Client: Which surface of the target does this nanobody cover? The target is a glyoxalase/bleomycin resistance protein/dioxygenase superfamily protein from Pseudomonadota.

Target: MAETTGLNHLGLAVRDLAQTTAFFTDALGFDEIGRDETYPRTTVTDGTVRLTLWQTDAGAAAFDRRANIGLHHLALTVPSEAALMAIAQKLSATPGVRIAFMPEPMGAGPRKHMMLHEPGGIRIELVWPGA

Starting nanobody: QVQLVESGGGLAKPGGSLRLSCVATGTTVSGAYLGWYRQAPGKDRELVAEITILGYTYYADSVKGRFTISRDDAKNAVYLQMSDLKSEDTAVYYCNIKVPTSSRRDGDFYDYWGQGTRVTVSS

The two are predicted to dock like this:
């Protein structure tokens, strides 16, 4: 039996706090539910996942999943295939977002996923789990 | 062998205009994200403008309304029209091409850079 029962929240170090906060709120429809002006930090949620976003110092190294130990990507669930396709279309038109690959089957099952880099460079996967 | 050749840099007066060009060989710009970055002496390289595969544009706040990025996929080129130049625009300008990879093991994008073209804005 695991000693934990789930993810409470994930803290992300971000190069431009306003830019990455706006990505989650404006592109993915998250709500901002907290803010600390002194760090600075914001807290965003989609009602299930809670993320804390923490401003890095000036000159911080870019996100690099291959060179830096830490985050490889963040995967978020979307509620339907139609939602995945709609988000992909929206993100294709969102300045600063780079789509690594558009929605495609995930393995042999009915799941579909896509991968993007948010404007600060963090890799985000969107997954429709197939039912 | 991928090569990016920038041109169009030089000396300008405040309020003047320059047009930077970047032509790629060894890869196609079709299907890629194209951008211009700049680096002033003693500063980090910063993104100036980017144009997506579909033609949507991004601009740094410091250049909005003054600079225009465009692409010509038939000529394998990306351009930066710089208007109302200011002394703080003085920098080496680099074109950048990010090509989505087909390999999940490699990085998500092949990332190509030009050698840079110098822009100097002085009275």

Consultant: It covers a patch of strands, the end of a helix and nearby loops. Every structure and binding effect here is computed, not measured. Numbering is sequential along each chain, with no antibody scheme.

The binder's Tyr33, Glu50, Lys98 and Phe109 surround target Arg98, on a strand. Binder Leu54 and Tyr56 rest against the helix at Ser92 and Ala93, while binder Asp108 pairs with target Arg65 and Arg123.

Client: What does glycine in place of the binder's Ser102 do?

Consultant: The modelled interaction gets stronger, so this variant becomes the parent, the design that receives the next edit. Neither residue at this CDR3 position touches the target steadily. A close approach between like charges, binder Lys98 and target Arg98, disappears. Glycine may let the loop settle differently, but that is an inference.

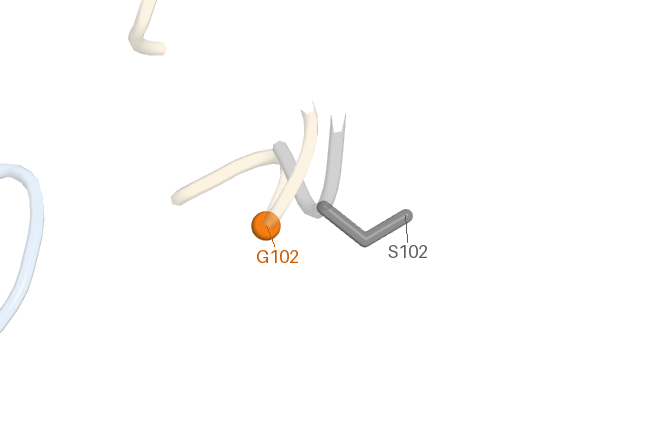
Glycine in place of Ser102, with old side chains gray, new ones orange and target residues blue in the close-ups, though none is near enough to appear here. Here and below, any dashes link polar atoms that lie close in one sampled model; the text follows the consensus of the predictions, so the two can differ.

Client: And tryptophan in place of Lys98?

Consultant: The predicted interaction becomes much weaker. This CDR3 lysine lies against target Arg98, and with tryptophan no reliable binding arrangement emerges. The rigid rings probably fit poorly where a slender, flexible chain sits.

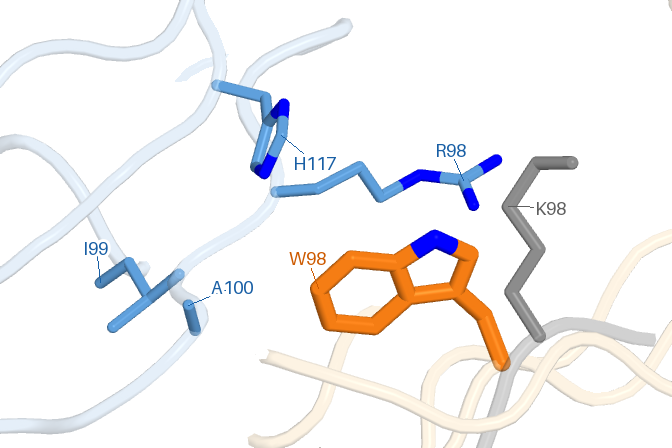
Tryptophan in place of Lys98, with target Arg98, Ile99, Ala100 and His117.

Client: What about aspartate in place of Arg104?

Consultant: Modelled strength is about the same, and the parent stays. In CDR3, the arginine leans on target Phe101 and forms a salt bridge with target Glu104. Aspartate instead makes a backbone hydrogen bond to target Arg65. Elsewhere, contacts form with target Ser92 while those to Gly59 and Gln19 go, so gains may offset losses.

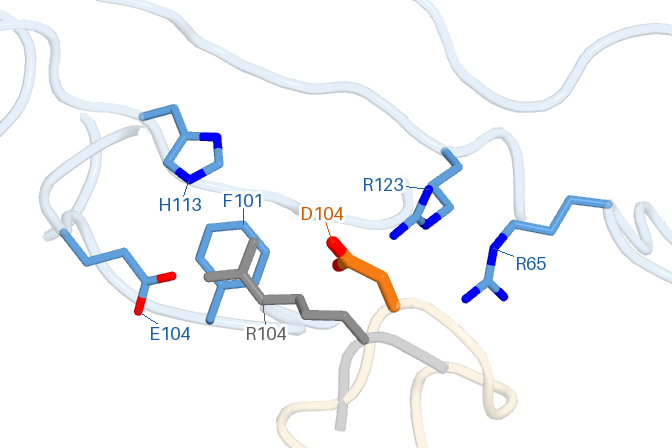
Aspartate in place of Arg104, with target Arg65, Phe101 and Glu104.

Client: Valine in place of Asp108?

Consultant: That weakens the modelled interaction. The CDR3 aspartate bridges target Arg65 and Arg123 and hydrogen-bonds to His117. Valine can do neither, which plausibly explains the loss, though the variant's placement is uncertain.

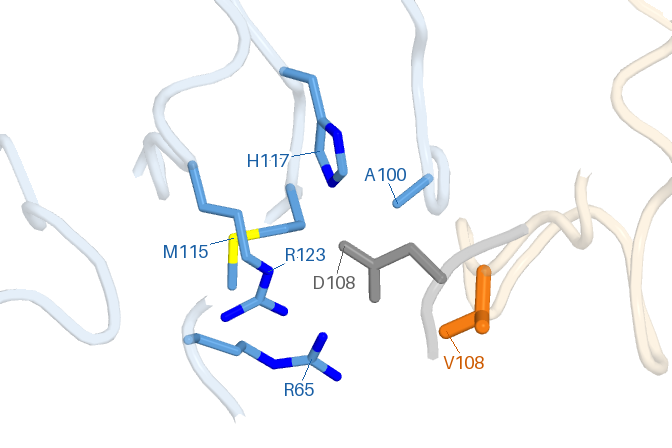
Valine in place of Asp108, overlaid on the parent's pose, with target Arg65, His117 and Arg123.

Client: How does tyrosine in place of Phe109 fare?

Consultant: Predicted binding is far weaker. This CDR3 ring nestles against target Arg98, Ile99, Ala100 and His117. Tyrosine adds only a hydroxyl, yet has no dependable pose, suggesting the site lacks room or a partner for that group.

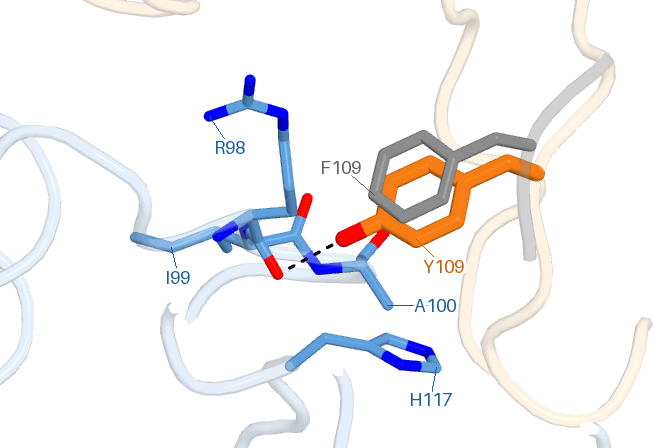
Tyrosine in place of Phe109, with target Arg98, Ile99, Ala100 and His117.

Client: And glutamate in place of Phe109?

Consultant: Again the modelled interaction is much weaker, and the binder cannot be placed with confidence. A negative charge near target Arg98 apparently cannot substitute for the ring's broad nonpolar surface.

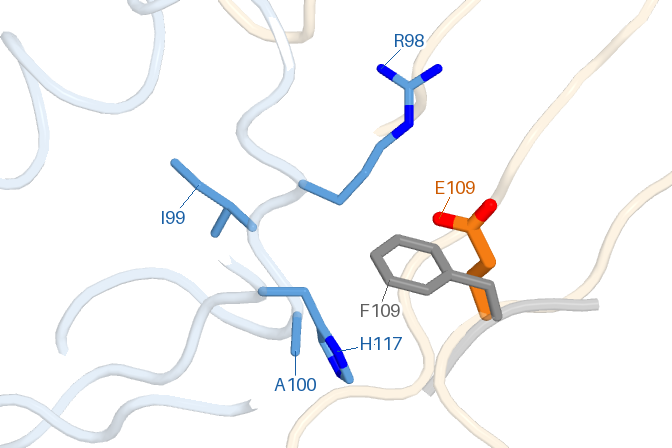
Glutamate in place of Phe109, with target Arg98, Ile99, Ala100 and His117.

Client: What happens with tyrosine in place of Glu50?

Consultant: The computed interaction weakens sharply. This CDR2 glutamate forms a salt bridge with target Arg98, whereas the variant has no convincing pose. Lost charge, added bulk or both could be responsible.

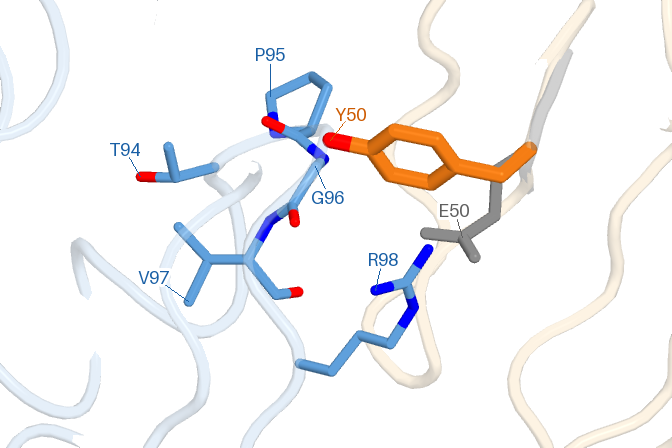
Tyrosine in place of Glu50, overlaid on the parent's pose, with target Pro95, Gly96 and Arg98.

Client: Phenylalanine in place of Arg104?

Consultant: Predicted strength is essentially unchanged, so arginine stays. As with aspartate, contacts with target Phe101 and Glu104 give way to a backbone hydrogen bond to Arg65, and CDR2 gains contacts with target Ser92. Three very different side chains fare alike, suggesting that this salt bridge is dispensable.

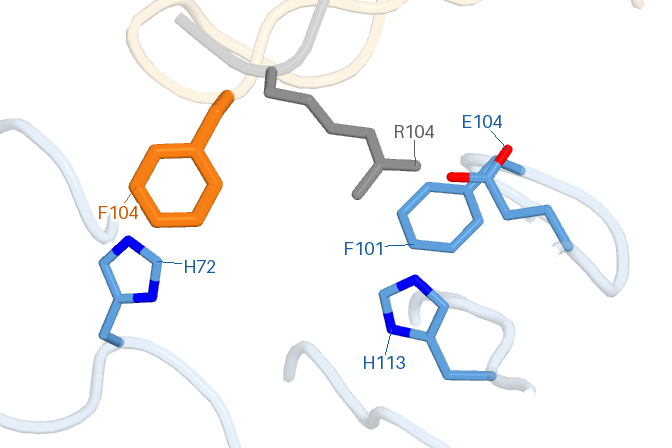
Phenylalanine in place of Arg104, with target His72, Phe101 and Glu104.

Client: What about asparagine in place of Thr52?

Consultant: It strengthens the modelled interaction and joins Gly102 in the parent. The CDR2 threonine only grazes target Ser92 and Pro95, while asparagine hydrogen-bonds to the backbone of Ser92. Its amide probably reaches the helix end more easily. The gain comes although binder Asp106 loses a backbone hydrogen bond to target Arg65.

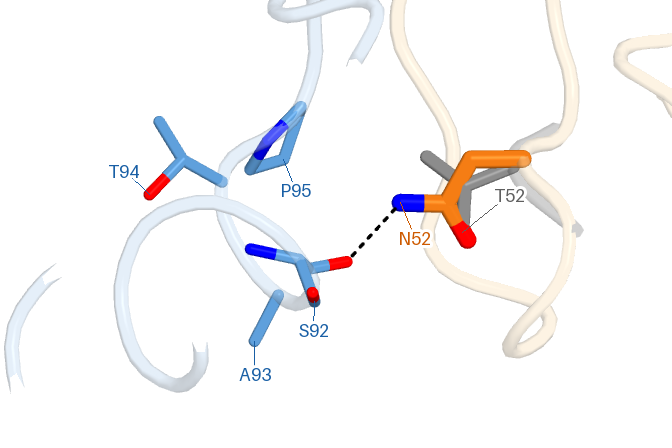
Asparagine in place of Thr52, with target Ser92, Ala93 and Pro95.

Client: On this parent, what does tryptophan in place of Lys98 do?

Consultant: The modelled interaction again gets much weaker. Lysine's contact with target Arg98 gives way to an unresolved pose, so Asn52 does not appear to help accommodate the rings.

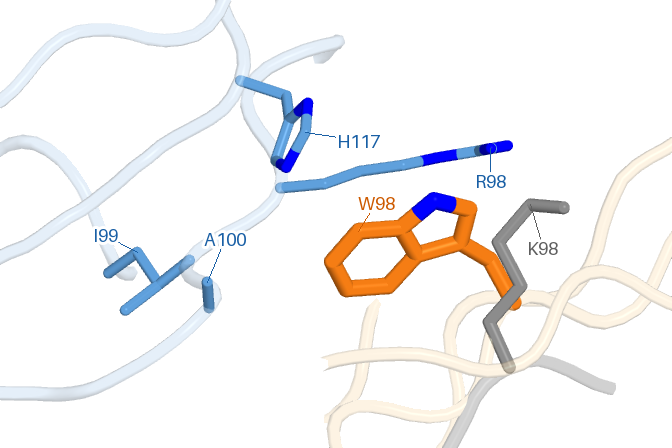
Tryptophan in place of Lys98, with target Arg98, Ile99, Ala100 and His117.

Client: Valine in place of Phe109?

Consultant: A large weakening is predicted. Valine touches target Arg98 but not the ring's other partners, Ile99, Ala100 and His117. The binder shifts, and its Glu50 loses the salt bridge to Arg98. Binder Arg105 picks up target Phe101 and Glu104, apparently without compensating. Being nonpolar seems insufficient here without the ring's size and shape.

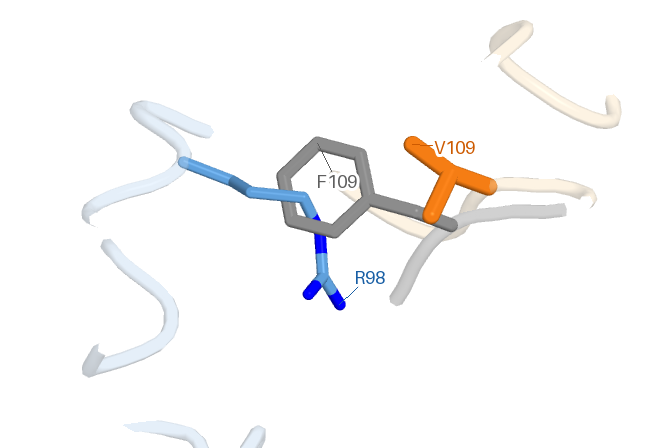
Valine in place of Phe109, with the parent overlaid on the variant's pose beside target Arg98.

Client: And tryptophan in place of Tyr58?

Consultant: The modelled interaction grows stronger, and this edit is carried forward too. The CDR2 tyrosine hydrogen-bonds to target Gln19 and lies against loop residues Pro95 and Gly96; tryptophan keeps only Pro95.

Meanwhile CDR3 rearranges. Binder Pro100 meets target Ala100, and binder Asp106 gains a salt bridge to Arg65 and a hydrogen bond to His72, while binder Asp108 leaves Ala100 and His117. The benefit could come from those changes or from a broader ring against proline; the contacts do not settle which.

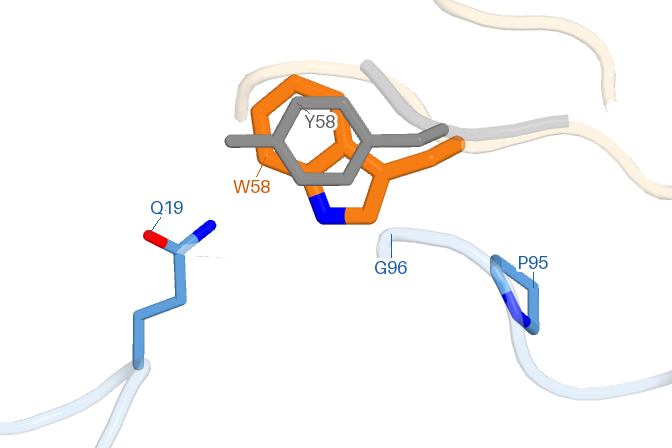
Tryptophan in place of Tyr58, with target Gln19, Pro95 and Gly96.

Client: How about glutamine in place of Gly107?

Consultant: That leaves the predicted interaction far weaker. This CDR3 glycine hydrogen-bonds through its backbone to target His117 and Arg123, and the variant has no trustworthy pose. A side chain may obstruct that close approach or disfavor the loop's shape.

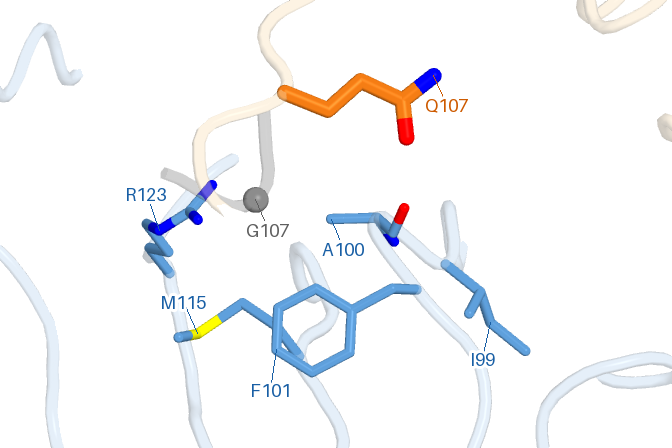
Glutamine in place of Gly107, with target Ala100, Phe101, Met115 and Arg123.

Client: With Trp58 present, what about tryptophan in place of Lys98?

Consultant: Modelled binding is still much weaker. This time tryptophan does lie against target Arg98, as lysine does, but binder Glu50 stops packing against that arginine. Crowding would be consistent with the results on all three parents.

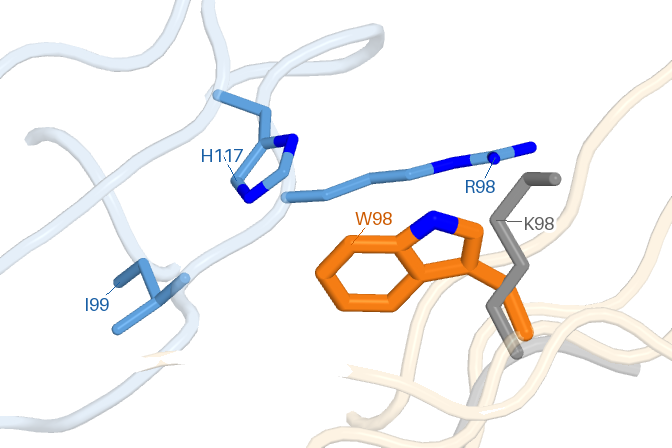
Tryptophan in place of Lys98, with target Arg98, Ile99 and His117.

Client: And valine in place of Phe109 on this parent?

Consultant: Once more the computed interaction weakens greatly. Valine retains only target Arg98, the binder moves, and its Glu50 and Lys98 both let go of that arginine. New contacts with target Gly96, Ser92 and Phe101 do not seem to make up the difference.

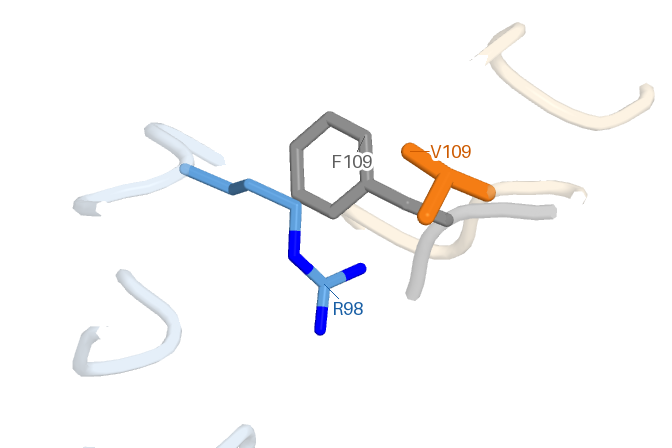
Valine in place of Phe109, with the parent overlaid on the variant's pose beside target Arg98.

Client: What does valine in place of Asn52 do?

Consultant: The modelled interaction gets much weaker. Valine touches target Ala93, but its side chain cannot make asparagine's hydrogen bond to Ser92. Packing against target Arg98, Ala100 and Phe101 is partly lost elsewhere, though binder Asp108 regains Ala100 and His117. With threonine also trailing asparagine, the position seems to need both polarity and reach.

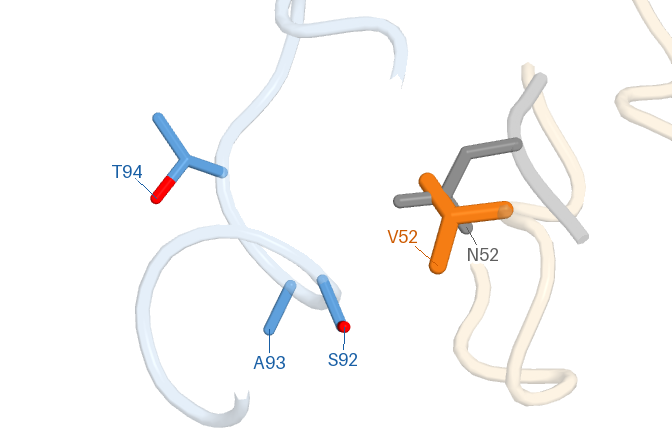
Valine in place of Asn52, with target Ser92, Ala93 and Thr94.

Client: Which design comes out best overall?

Consultant: The one with glycine in place of Ser102, asparagine in place of Thr52 and tryptophan in place of Tyr58. Its modelled interaction is much stronger than the starting design's, and its interface is predicted with confidence.

Final nanobody: QVQLVESGGGLAKPGGSLRLSCVATGTTVSGAYLGWYRQAPGKDRELVAEINILGYTWYADSVKGRFTISRDDAKNAVYLQMSDLKSEDTAVYYCNIKVPTGSRRDGDFYDYWGQGTRVTVSS

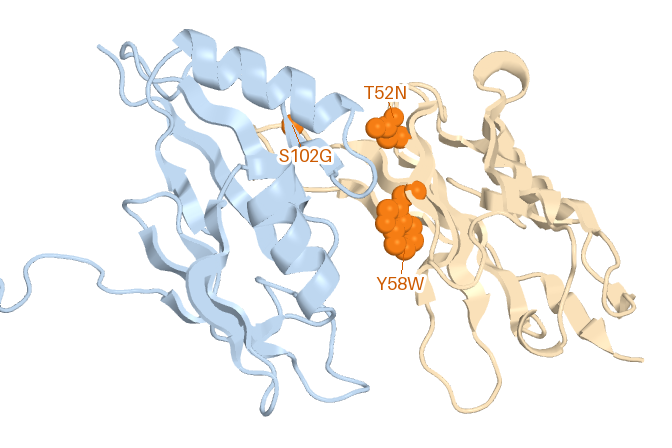
The whole final complex, with the target pale blue, the binder pale orange and side chains that differ from the start as orange spheres.

Client: So what does this target want from a binder?

Consultant: The predictions favor enclosing target Arg98 with the binder's acidic Glu50, slender Lys98 and unsubstituted Phe109 ring, alongside Tyr33, which no edit tests. Toward target Arg65 and Arg123, they favor aspartates at binder positions 106 and 108 with glycine between them. They also favor Asn52 reaching the target helix's backbone, Trp58 against target Pro95, and glycine at binder position 102.

Binder position 104 appears tolerant. The changes to avoid, by these predictions, are bulky rings at 50 or 98, a smaller or more polar residue at 109, glutamine at 107, and valine where Asn52 or Asp108 makes polar contacts.